Mutating a nanobody against a Vibrio McjB-domain protein

The target, a Vibrio protein containing the C-terminal domain of the microcin J25-processing protein McjB: MSNQLTEQDEIILLSFNQLNPKKVKLVACEPMPEQVRNRVGRNNIIQNQCYCNAAKSVLSLRWSKKLGSSVQYILGVADMGLGFHGHAWIEVDGVPHDPTFEILDKGIEGRKYFEVSRFTPDELDTFLDENKSIPPAFPDHAPRDSFDLSFWRTLKDKISLIDSECAA

The starting nanobody: QVQLQESGGGLVQAGGSLRLSCAASGSTDNIFYLGWYRQAPGKQRELVAHSVVGRPDSYADSVKGRFTISRDNAKNTVYLQMNSLKPEDTAVYYCNALKGLSPSIVLPYWGQGTQVTVSS

Predicted starting complex, target first:
């Protein structure tokens, strides 16, 4: 069941590249049906490559007549155990699935997934053709919105120094 | 990493007051959210109050006017002043922090909790 965002969820989303919490959909991923999982599992699903994993899964499933009449590439933010990260997953016949966490046995139960945008297989193919075979990724290919720009600017000033440790 | 340690819980009669403290230690830079949650037996954990960089403090309706969240940045400590306590406020109180690691990563931290018991 799709749940409403908590106030903390909204604050988390505002920290991600000016996302508009009112345009985000909270979902819960379900285990892939056996036939879907078997098809997806033929791909080389690699840890820390969630965007490529999702893209390969969508394209692989698109070519099967039995495994879904509707497949989508989903881009968003997810609870990945140690924190909230940009992430990509899939939707098959209206049901969200996370090939990366499921195939790699990281667990999907109880994780929050915040869907930000989606790509049909045709849109994904076009994107890949135009983007040197690099799939849509967070944050560069997530929508931007000025919903609460003053808060985001305040927060960005605070968090911009996180990467300075690497430079120092 | 960030470690959160709550203190100040205990037994108090209805109408009384308690002040909870949450001391943050470790890499506390870029914490942008500090919150107090509570969980009564058999119930889900619920937000009590939070303090967010650049925004006014926020309170659950059930505690407005009775509880006040505050910070002491020099001590890396957040407080929850709880006045006019009711038996319904009985719960384990948890401190929560969110740290921004990058524009695409947010890390949550939780304390171990402190028990507050309000007797009638």
């Amino acid at each position: 069941m799709s749940n409403q965002l908590t106030e903390q969820d909204e604050i988390i989303l505002l920290s991600f590249n000016q996302l508009n919490p009112k345009k985000v959909k909270l979902v819960a991923c379900e285990p892939m049906p056996e036939q879907v999982r078997n098809r997806v599992g033929r791909n080389n699903i690699i840890q820390n490559q969630c965007y490529c994993n999702a893209a390969k899964s969508v394209l692989s499933l698109r070519w099967s007549k039995k495994l879904g009449s509707s497949v989508q590439y989903i881009l968003g933010v997810a609870d990945m155990g140690l924190g909230f990260h940009g992430h990509a997953w899939i939707e098959v016949d209206g049901v969200p699935h996370d090939p990366t966490f499921e195939i790699l046995d990281k667990g999907i139960e109880g994780r929050k997934y915040f869907e930000v945008s989606r790509f049909t297989p045709d849109e994904l193919d076009t994107f890949l053709d135009e983007n040197k075979s690099i799939p849509p990724a967070f944050p560069d290919h997530a929508p931007r919105d000025s919903f609460d720009l003053s808060f985001w600017r305040t927060l960005k000033d605070k968090i911009s120094l996180i990467d300075s440790e690497c430079a120092a | 990493q960030v470690q959160l340690q709550e203190s100040g819980g205990g037994l108090v009669q209805a109408g009384g007051s308690l002040r909870l403290s949450c001391a943050a230690s470790g890499s506390t830079d870029n914490i942008f959210y500090l919150g107090w949650y509570r969980q009564a037996p058999g119930k889900q954990r619920e937000l009590v109050a939070h303090s967010v960089v650049g925004r006014p403090d926020s309170y659950a309706d059930s505690v407005k006017g009775r509880f006040t969240i505050s910070r002491d940045n020099a001590k890396n400590t957040v407080y929850l002043q709880m006045n006019s306590l009711k038996p319904e406020d009985t719960a384990v109180y948890y401190c929560n922090a969110l740290k921004g690691l990058s524009p695409s990563i947010v890390l949550p931290y939780w304390g171990q909790g402190t028990q507050v018991t309000v007797s009638s």

The site combines two helical stretches of the target, around E7 to S15 and F151 to K158, with a strand running from G83 to G86. The binder's CDR1 and CDR2 loops face the helices, while CDR3 touches the first helix and pairs with the strand. Numbering is sequential along each chain and follows no antibody scheme. All structures and binding effects here are computed predictions, not experimental findings.

Is the P103->F mutant predicted to be the better binder? Yes, and it becomes the working design. In CDR3, proline only grazes target S15, F16, N17 and I159, whereas phenylalanine rests against target W152, K156 and I159. The larger ring probably helps by covering nonpolar surface that proline leaves exposed in this design.

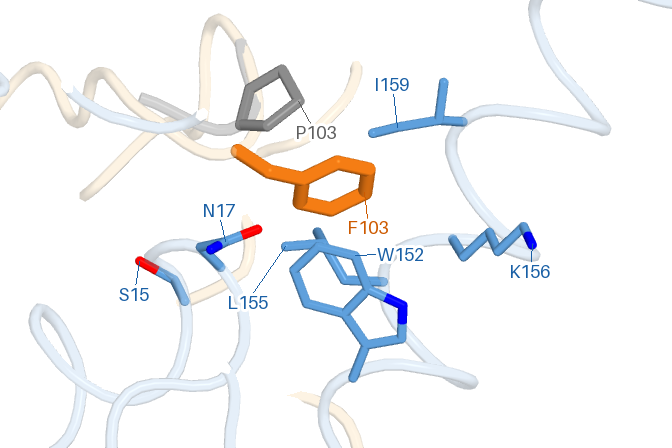
P103->F near target S15, W152, K156 and I159, with the old side chain gray, the new one orange and target residues blue. The close-ups each come from a single predicted structure, whose polar contacts are dashed; a bond that most other predictions lack is treated as absent in the text.

What is the predicted effect of F32->Q + R55->Y on binding? Strongly negative, so both are dropped. In CDR1, F32 covers target I11, S15 and L155, while R55 in CDR2 forms a salt bridge with target D148 and leans on F151. The mutant cannot be placed reliably, so its contacts are unknown. Losing either the hydrophobic ring or the charge could be responsible.

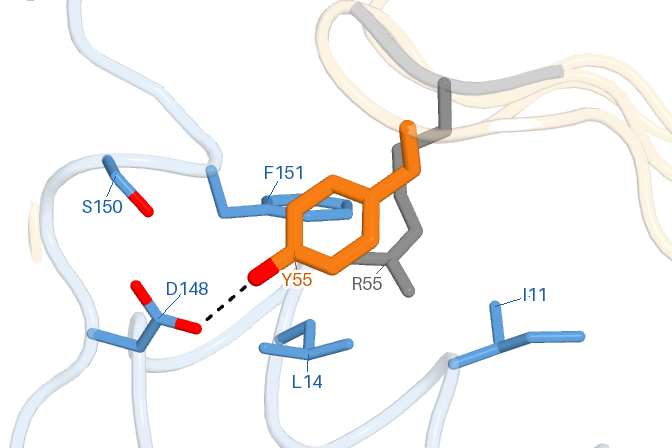
R55->Y with target I11, D148 and F151.

Will V53->T + G100->R + P108->Q let the binder engage the target more strongly? Yes, by prediction, and all three are carried forward. Binder T53 settles against target T154, which valine only brushed. Where glycine had no stable contact, R100 hydrogen-bonds to the backbone of target S15 and K156 and lies along L155. Q108 exchanges proline's contact with target G83 for a backbone hydrogen bond to L82, plausibly because it has the backbone NH that proline lacks. Binder F103 and V106 lose target K156 and I12, respectively. The gain belongs to the combination.

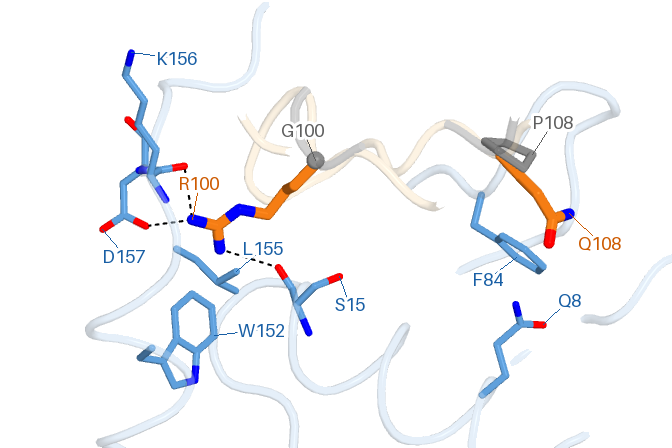
G100->R + P108->Q with target S15, F84, L155 and K156.

Is Q108->N predicted to give a better binder? No, a comparable one, and Q108 stays. The shorter amide keeps the backbone bond to target L82 and adds contact with F84. A main-chain bond need not depend on side-chain length, which may explain the tie.

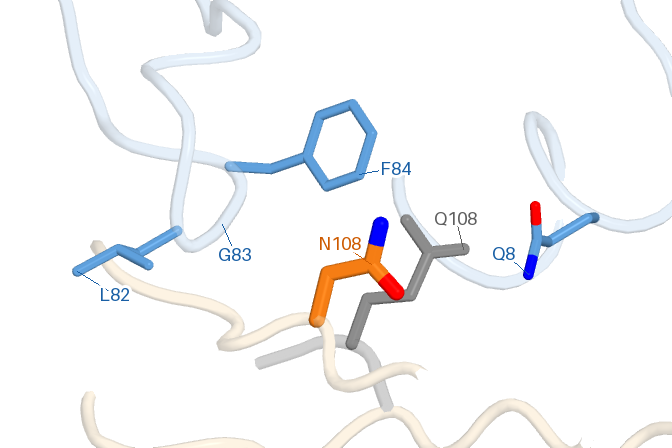
Q108->N beside target L82, G83 and F84.

How is G54->Y + R55->H + S104->M expected to affect binding? Very negatively, and the working design stands. Binder Y54 reaches target I159, where glycine skimmed T154, but H55 loses arginine's hold on target D148 and F151. In CDR3, M104 keeps the backbone bond to target G86 while moving from F138 to P139. The binder shifts, separating its F32 from target L155 and its V52 from target F151. The missing salt bridge is one plausible cause, since histidine is short and mostly uncharged.

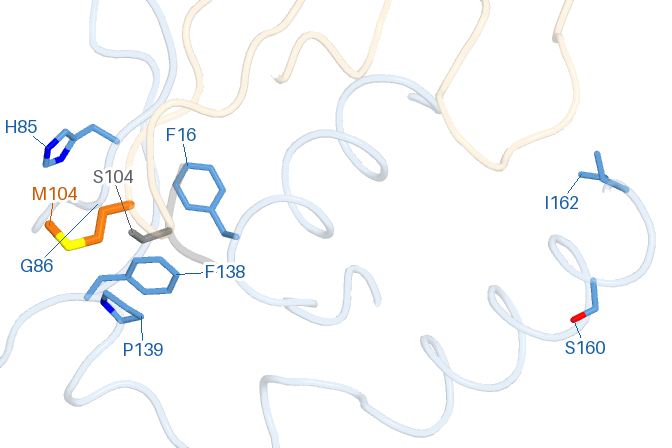
S104->M with target G86, F138 and P139.

Will Y33->N + H50->Y + S104->F strengthen the interaction? No, predicted binding is far weaker, and none is kept. In the working design, Y33 lies against target Q8 and I11, H50 meets target E7, and S104 bonds to target G86 beside F138. No dependable arrangement emerges for the mutant. Removing one ring and adding bulk elsewhere may spoil the fit, but there are no new contacts to confirm this.

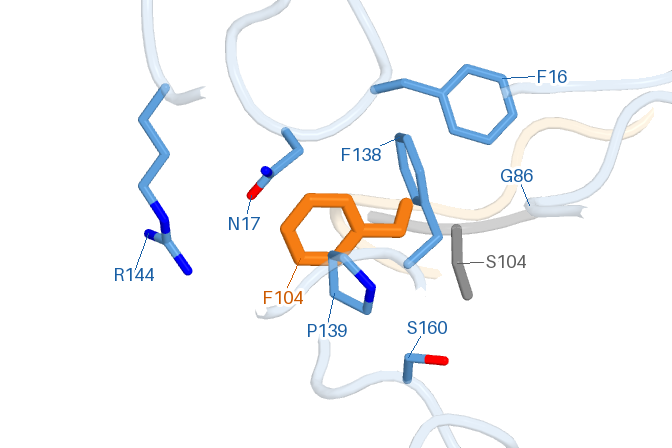
S104->F, laid onto the earlier design's pose, with target F16, G86, F138 and P139.

Is Y33->F + G54->N + L98->V predicted to bind better? No, far worse, so it is set aside. Without its hydroxyl, binder residue 33 keeps target I11 but loses Q8. V98 in CDR3 also leaves target Q8, touching I11 and I12, and N54 finds no lasting partner. The binder repositions, gaining contacts through L47, V106 and L107 while losing some through F32, H50 and V52. A disturbed fit around target Q8 may be the cost.

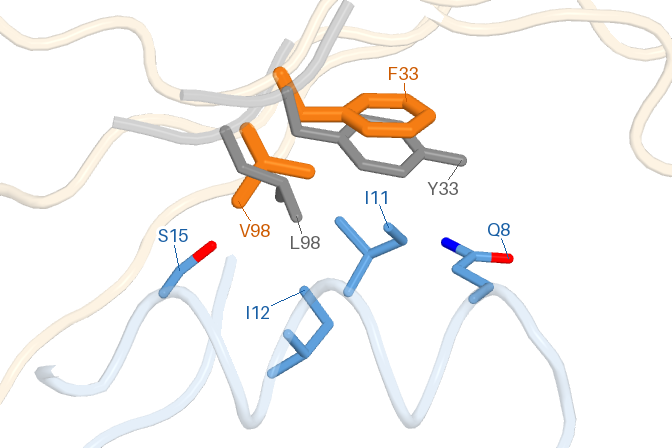
Y33->F + L98->V with target Q8, I11, I12 and S15.

What is the computed effect of L98->N alone? Strongly negative, and leucine remains. Binder L98 nestles against target Q8 and I12, and asparagine gives up both for a hydrogen bond to target S15. This single mutation shows that the position matters, probably because a polar bond cannot repay the loss of hydrophobic cover on the helix.

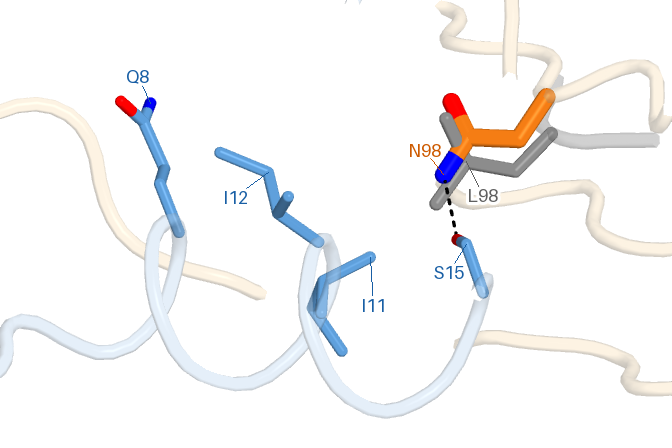
L98->N with target Q8, I12 and S15.

Will F32->H + S58->A + L107->F make the binder hold more tightly? No, it is predicted to hold less tightly and is not adopted. Binder H32 hydrogen-bonds to target S15 but abandons I11, F151 and L155, a greasy patch likely better suited to phenylalanine. A58 lacks the hydroxyl that bonded to target E7. F107 makes firmer contact than leucine with target L82, and contacts along the first helix reshuffle, apparently without making up the loss.

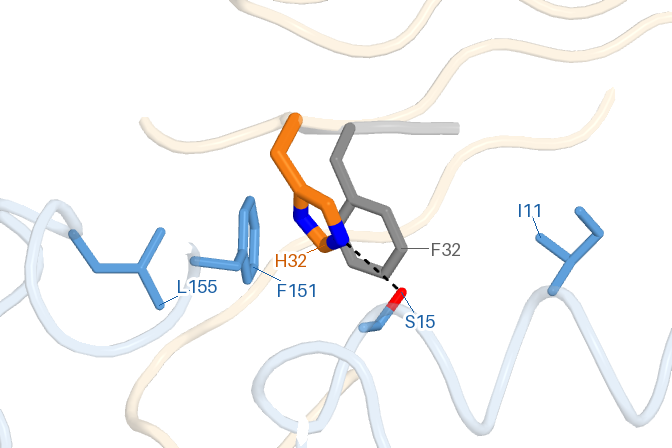
F32->H with target I11, S15, F151 and L155.

Is D29->Y + Y33->L expected to be the better binder? No, it is predicted worse, and neither CDR1 mutation stays. Binder residue 29 remains peripheral, grazing target K158 instead of K156. L33 retains target I11 but loses Q8, although binder Y37 and H50 now press against that glutamine. Tyrosine may better suit this mix of polar and nonpolar neighbours, but its effect is not isolated.

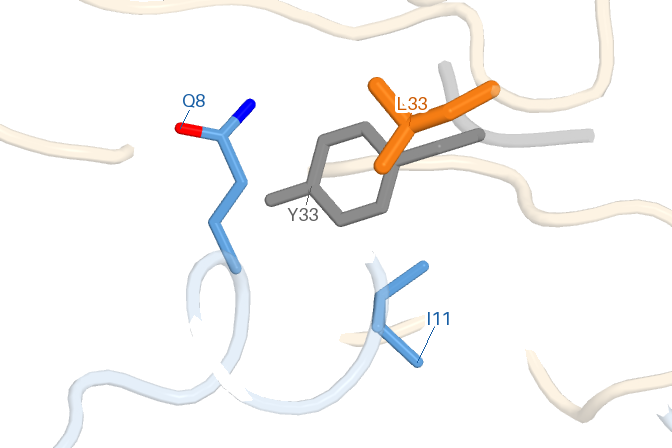
Y33->L beside target Q8 and I11.

What effect is F103->M + S104->L + V106->A predicted to have? A negative one, leaving the working design unchanged. Binder F103 by now contacts target P139 and W152, and methionine trades these for N17. L104 touches target P139 but loses serine's backbone bond to G86 and its contact with F138. A106 preserves valine's links to target F16 and F84, and binder R100 gains a bond to target S15. Looser strand pairing may contribute to the decline.

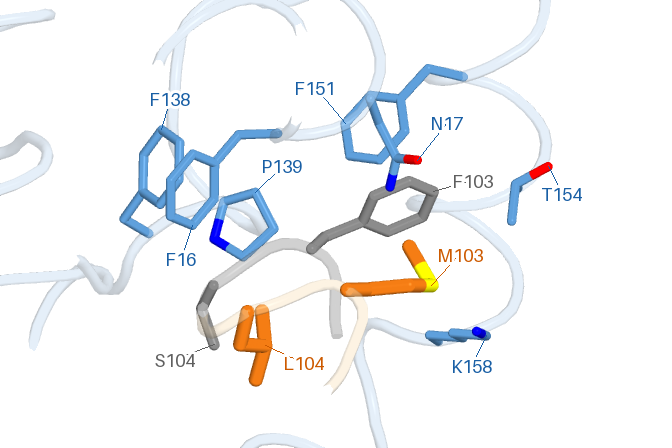
F103->M + S104->L with target N17, F138 and P139.

Will F32->Q + F103->I let the binder engage more strongly? No, less strongly in the prediction, and both are discarded. Binder Q32 keeps none of phenylalanine's contacts with the helices, and V52 loses target I11 and F151 as neighbouring contacts rearrange. I103 still finds nonpolar partners, retaining target P139 and swapping W152 for L155. That makes position 32 the likelier source of the loss.

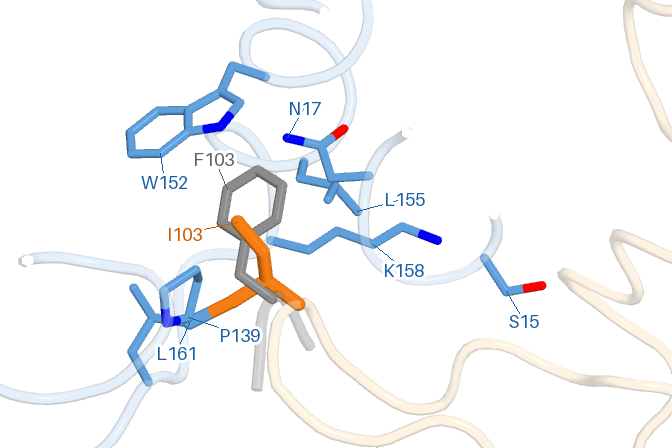
F103->I with target P139, W152 and L155.

Is L34->Y + F103->P predicted to be the better binder? Yes, and it becomes the working design. The restored proline sits against target P139 and I159, where phenylalanine met P139 and W152. Neither leucine nor tyrosine at binder position 34 touches the target consistently, so the contacts do not explain the gain. Y34 might alter loop support, or proline might fit better now that R100 and Q108 are present.

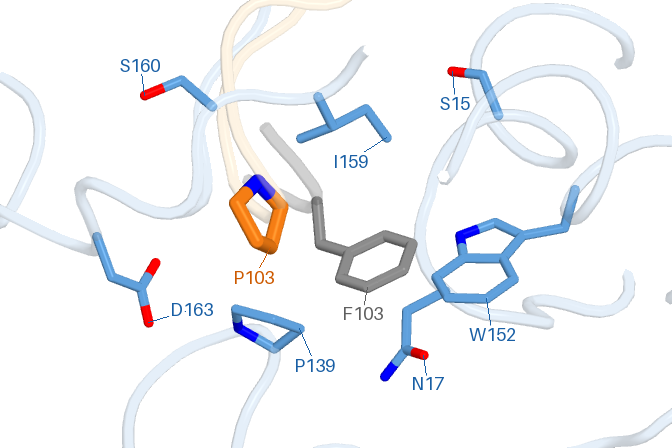
F103->P with target P139, W152 and I159.

What is the modelled effect of L101->S + S104->V + Q108->F? Sharply negative, so none carries forward. Binder S101 loses leucine's faint touch on target I159 and S160. V104 and F108 keep their backbone bonds, with valine adding target P139 and phenylalanine adding target I12, G83 and F84. Binder P103, however, loses target P139. Branched valine may crowd the loop, though the contacts do not clearly account for so large a drop.

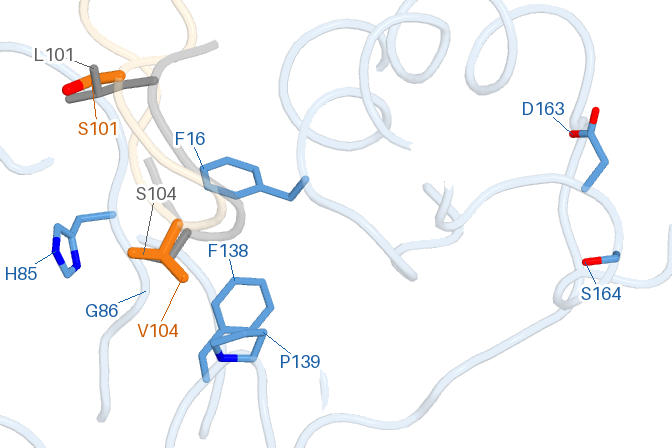
L101->S + S104->V with target G86, F138, P139 and D163.

Will R100->K strengthen binding? No, it is predicted to be about as strong, and arginine stays. Lysine keeps the hydrogen bond to the backbone of target S15 and rests on that residue instead of I159. Elsewhere, binder H50 gains contacts while F32, V52 and R55 lose some. Either long, positively charged donor seems able to serve here.

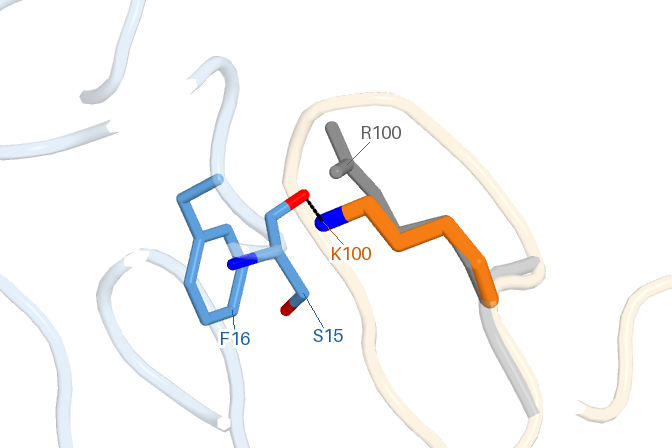
R100->K near target S15 and F16, with the old binder laid onto the new pose.

Is S58->P + N96->Q + S104->N predicted to improve the binder? No, it fares far worse and is dropped. Binder P58 touches target E7 but loses serine's hydrogen bond. Q96 still bonds to target Q8, N104 retains target G86 and F138, and Q108 gains a bond to the backbone of target G81. With so much preserved, the large penalty is hard to explain, though proline could strain the backbone near CDR2.

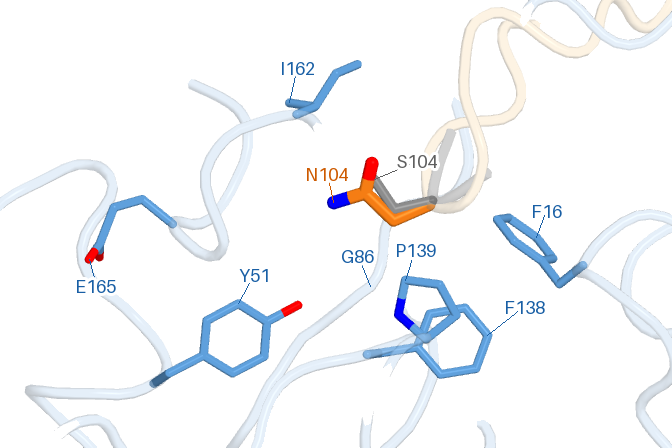
S104->N with target F16, G86, F138 and P139.

How is N30->H + F32->I + L107->I expected to affect binding? Very negatively, and the working design is retained. Binder H30 loses asparagine's contact with target K158, and I32 keeps target S15 but no longer reaches I11 or L155. Residue 107 remains at the fringe of target L82 and G83, while other contacts along the first helix rearrange. Hydrophobicity alone may be insufficient at position 32 without the ring's reach.

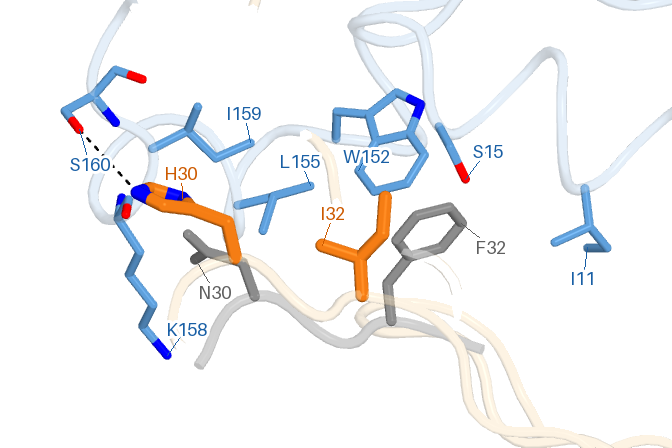
N30->H + F32->I with target I11, S15, L155 and K158.

Will R100->F + I105->M + L107->Y let the binder engage more strongly? No, predicted binding weakens, and the mutations are not kept. Binder F100 lies against target W152 and L155 but gives up I159 and the bond to the S15 backbone. M105 still meets target H85, Y107 remains marginal, and binder P103 loses target P139. The result fits a preference for a hydrogen-bond donor at position 100, without proving it.

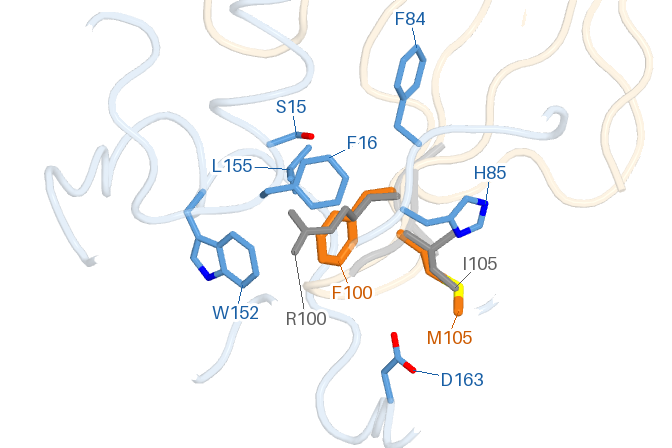
R100->F + I105->M with target S15, H85, W152 and L155.

The best design overall carries L34->Y + V53->T + G100->R + P108->Q, with position 103 back at proline, and is predicted to bind far better than the starting nanobody.

Its sequence: QVQLQESGGGLVQAGGSLRLSCAASGSTDNIFYYGWYRQAPGKQRELVAHSVTGRPDSYADSVKGRFTISRDNAKNTVYLQMNSLKPEDTAVYYCNALKRLSPSIVLQYWGQGTQVTVSS

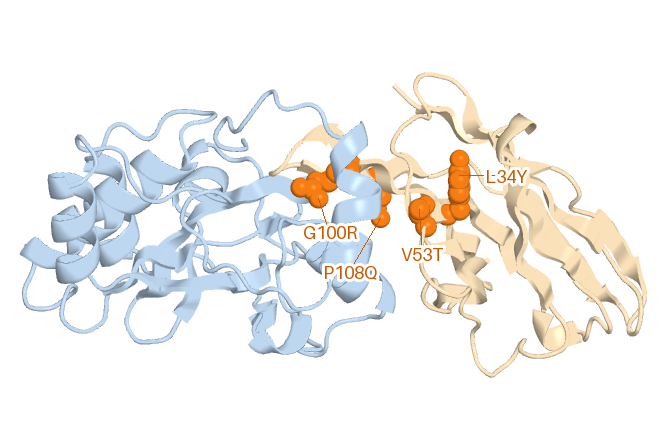
The final complex, with the target pale blue, the binder pale orange and side chains that differ from the start as orange spheres.

On the helices, the predictions favor hydrophobic cover with polar partners around it. Binder L98 covers target Q8 and I12, F32 spans target I11, S15 and L155, and V52 meets target I11 and F151. Around them, binder R55 pairs with target D148, S58 and H50 meet target E7, and Y33, Y37 and N96 surround target Q8. The case for leucine at 98 rests on a single mutation, while support for phenylalanine at 32, tyrosine at 33, arginine at 55 and serine at 58 comes from combinations.

Along the strand, the predictions favor backbone pairing of binder positions 104, 106 and 108 with target G86, F84 and L82. Small serine appears to suit 104, since every mutant replacing it fares worse, though always alongside other mutations. Glutamine or asparagine serves at 108, and arginine or lysine at 100 reaches the backbone of target S15. Position 103 takes proline or phenylalanine depending on the surrounding sequence. The changes to avoid, by these predictions, are polar residues at 32 or 98, loss of the charge at 55 and added bulk at 104, even when they bring a new contact.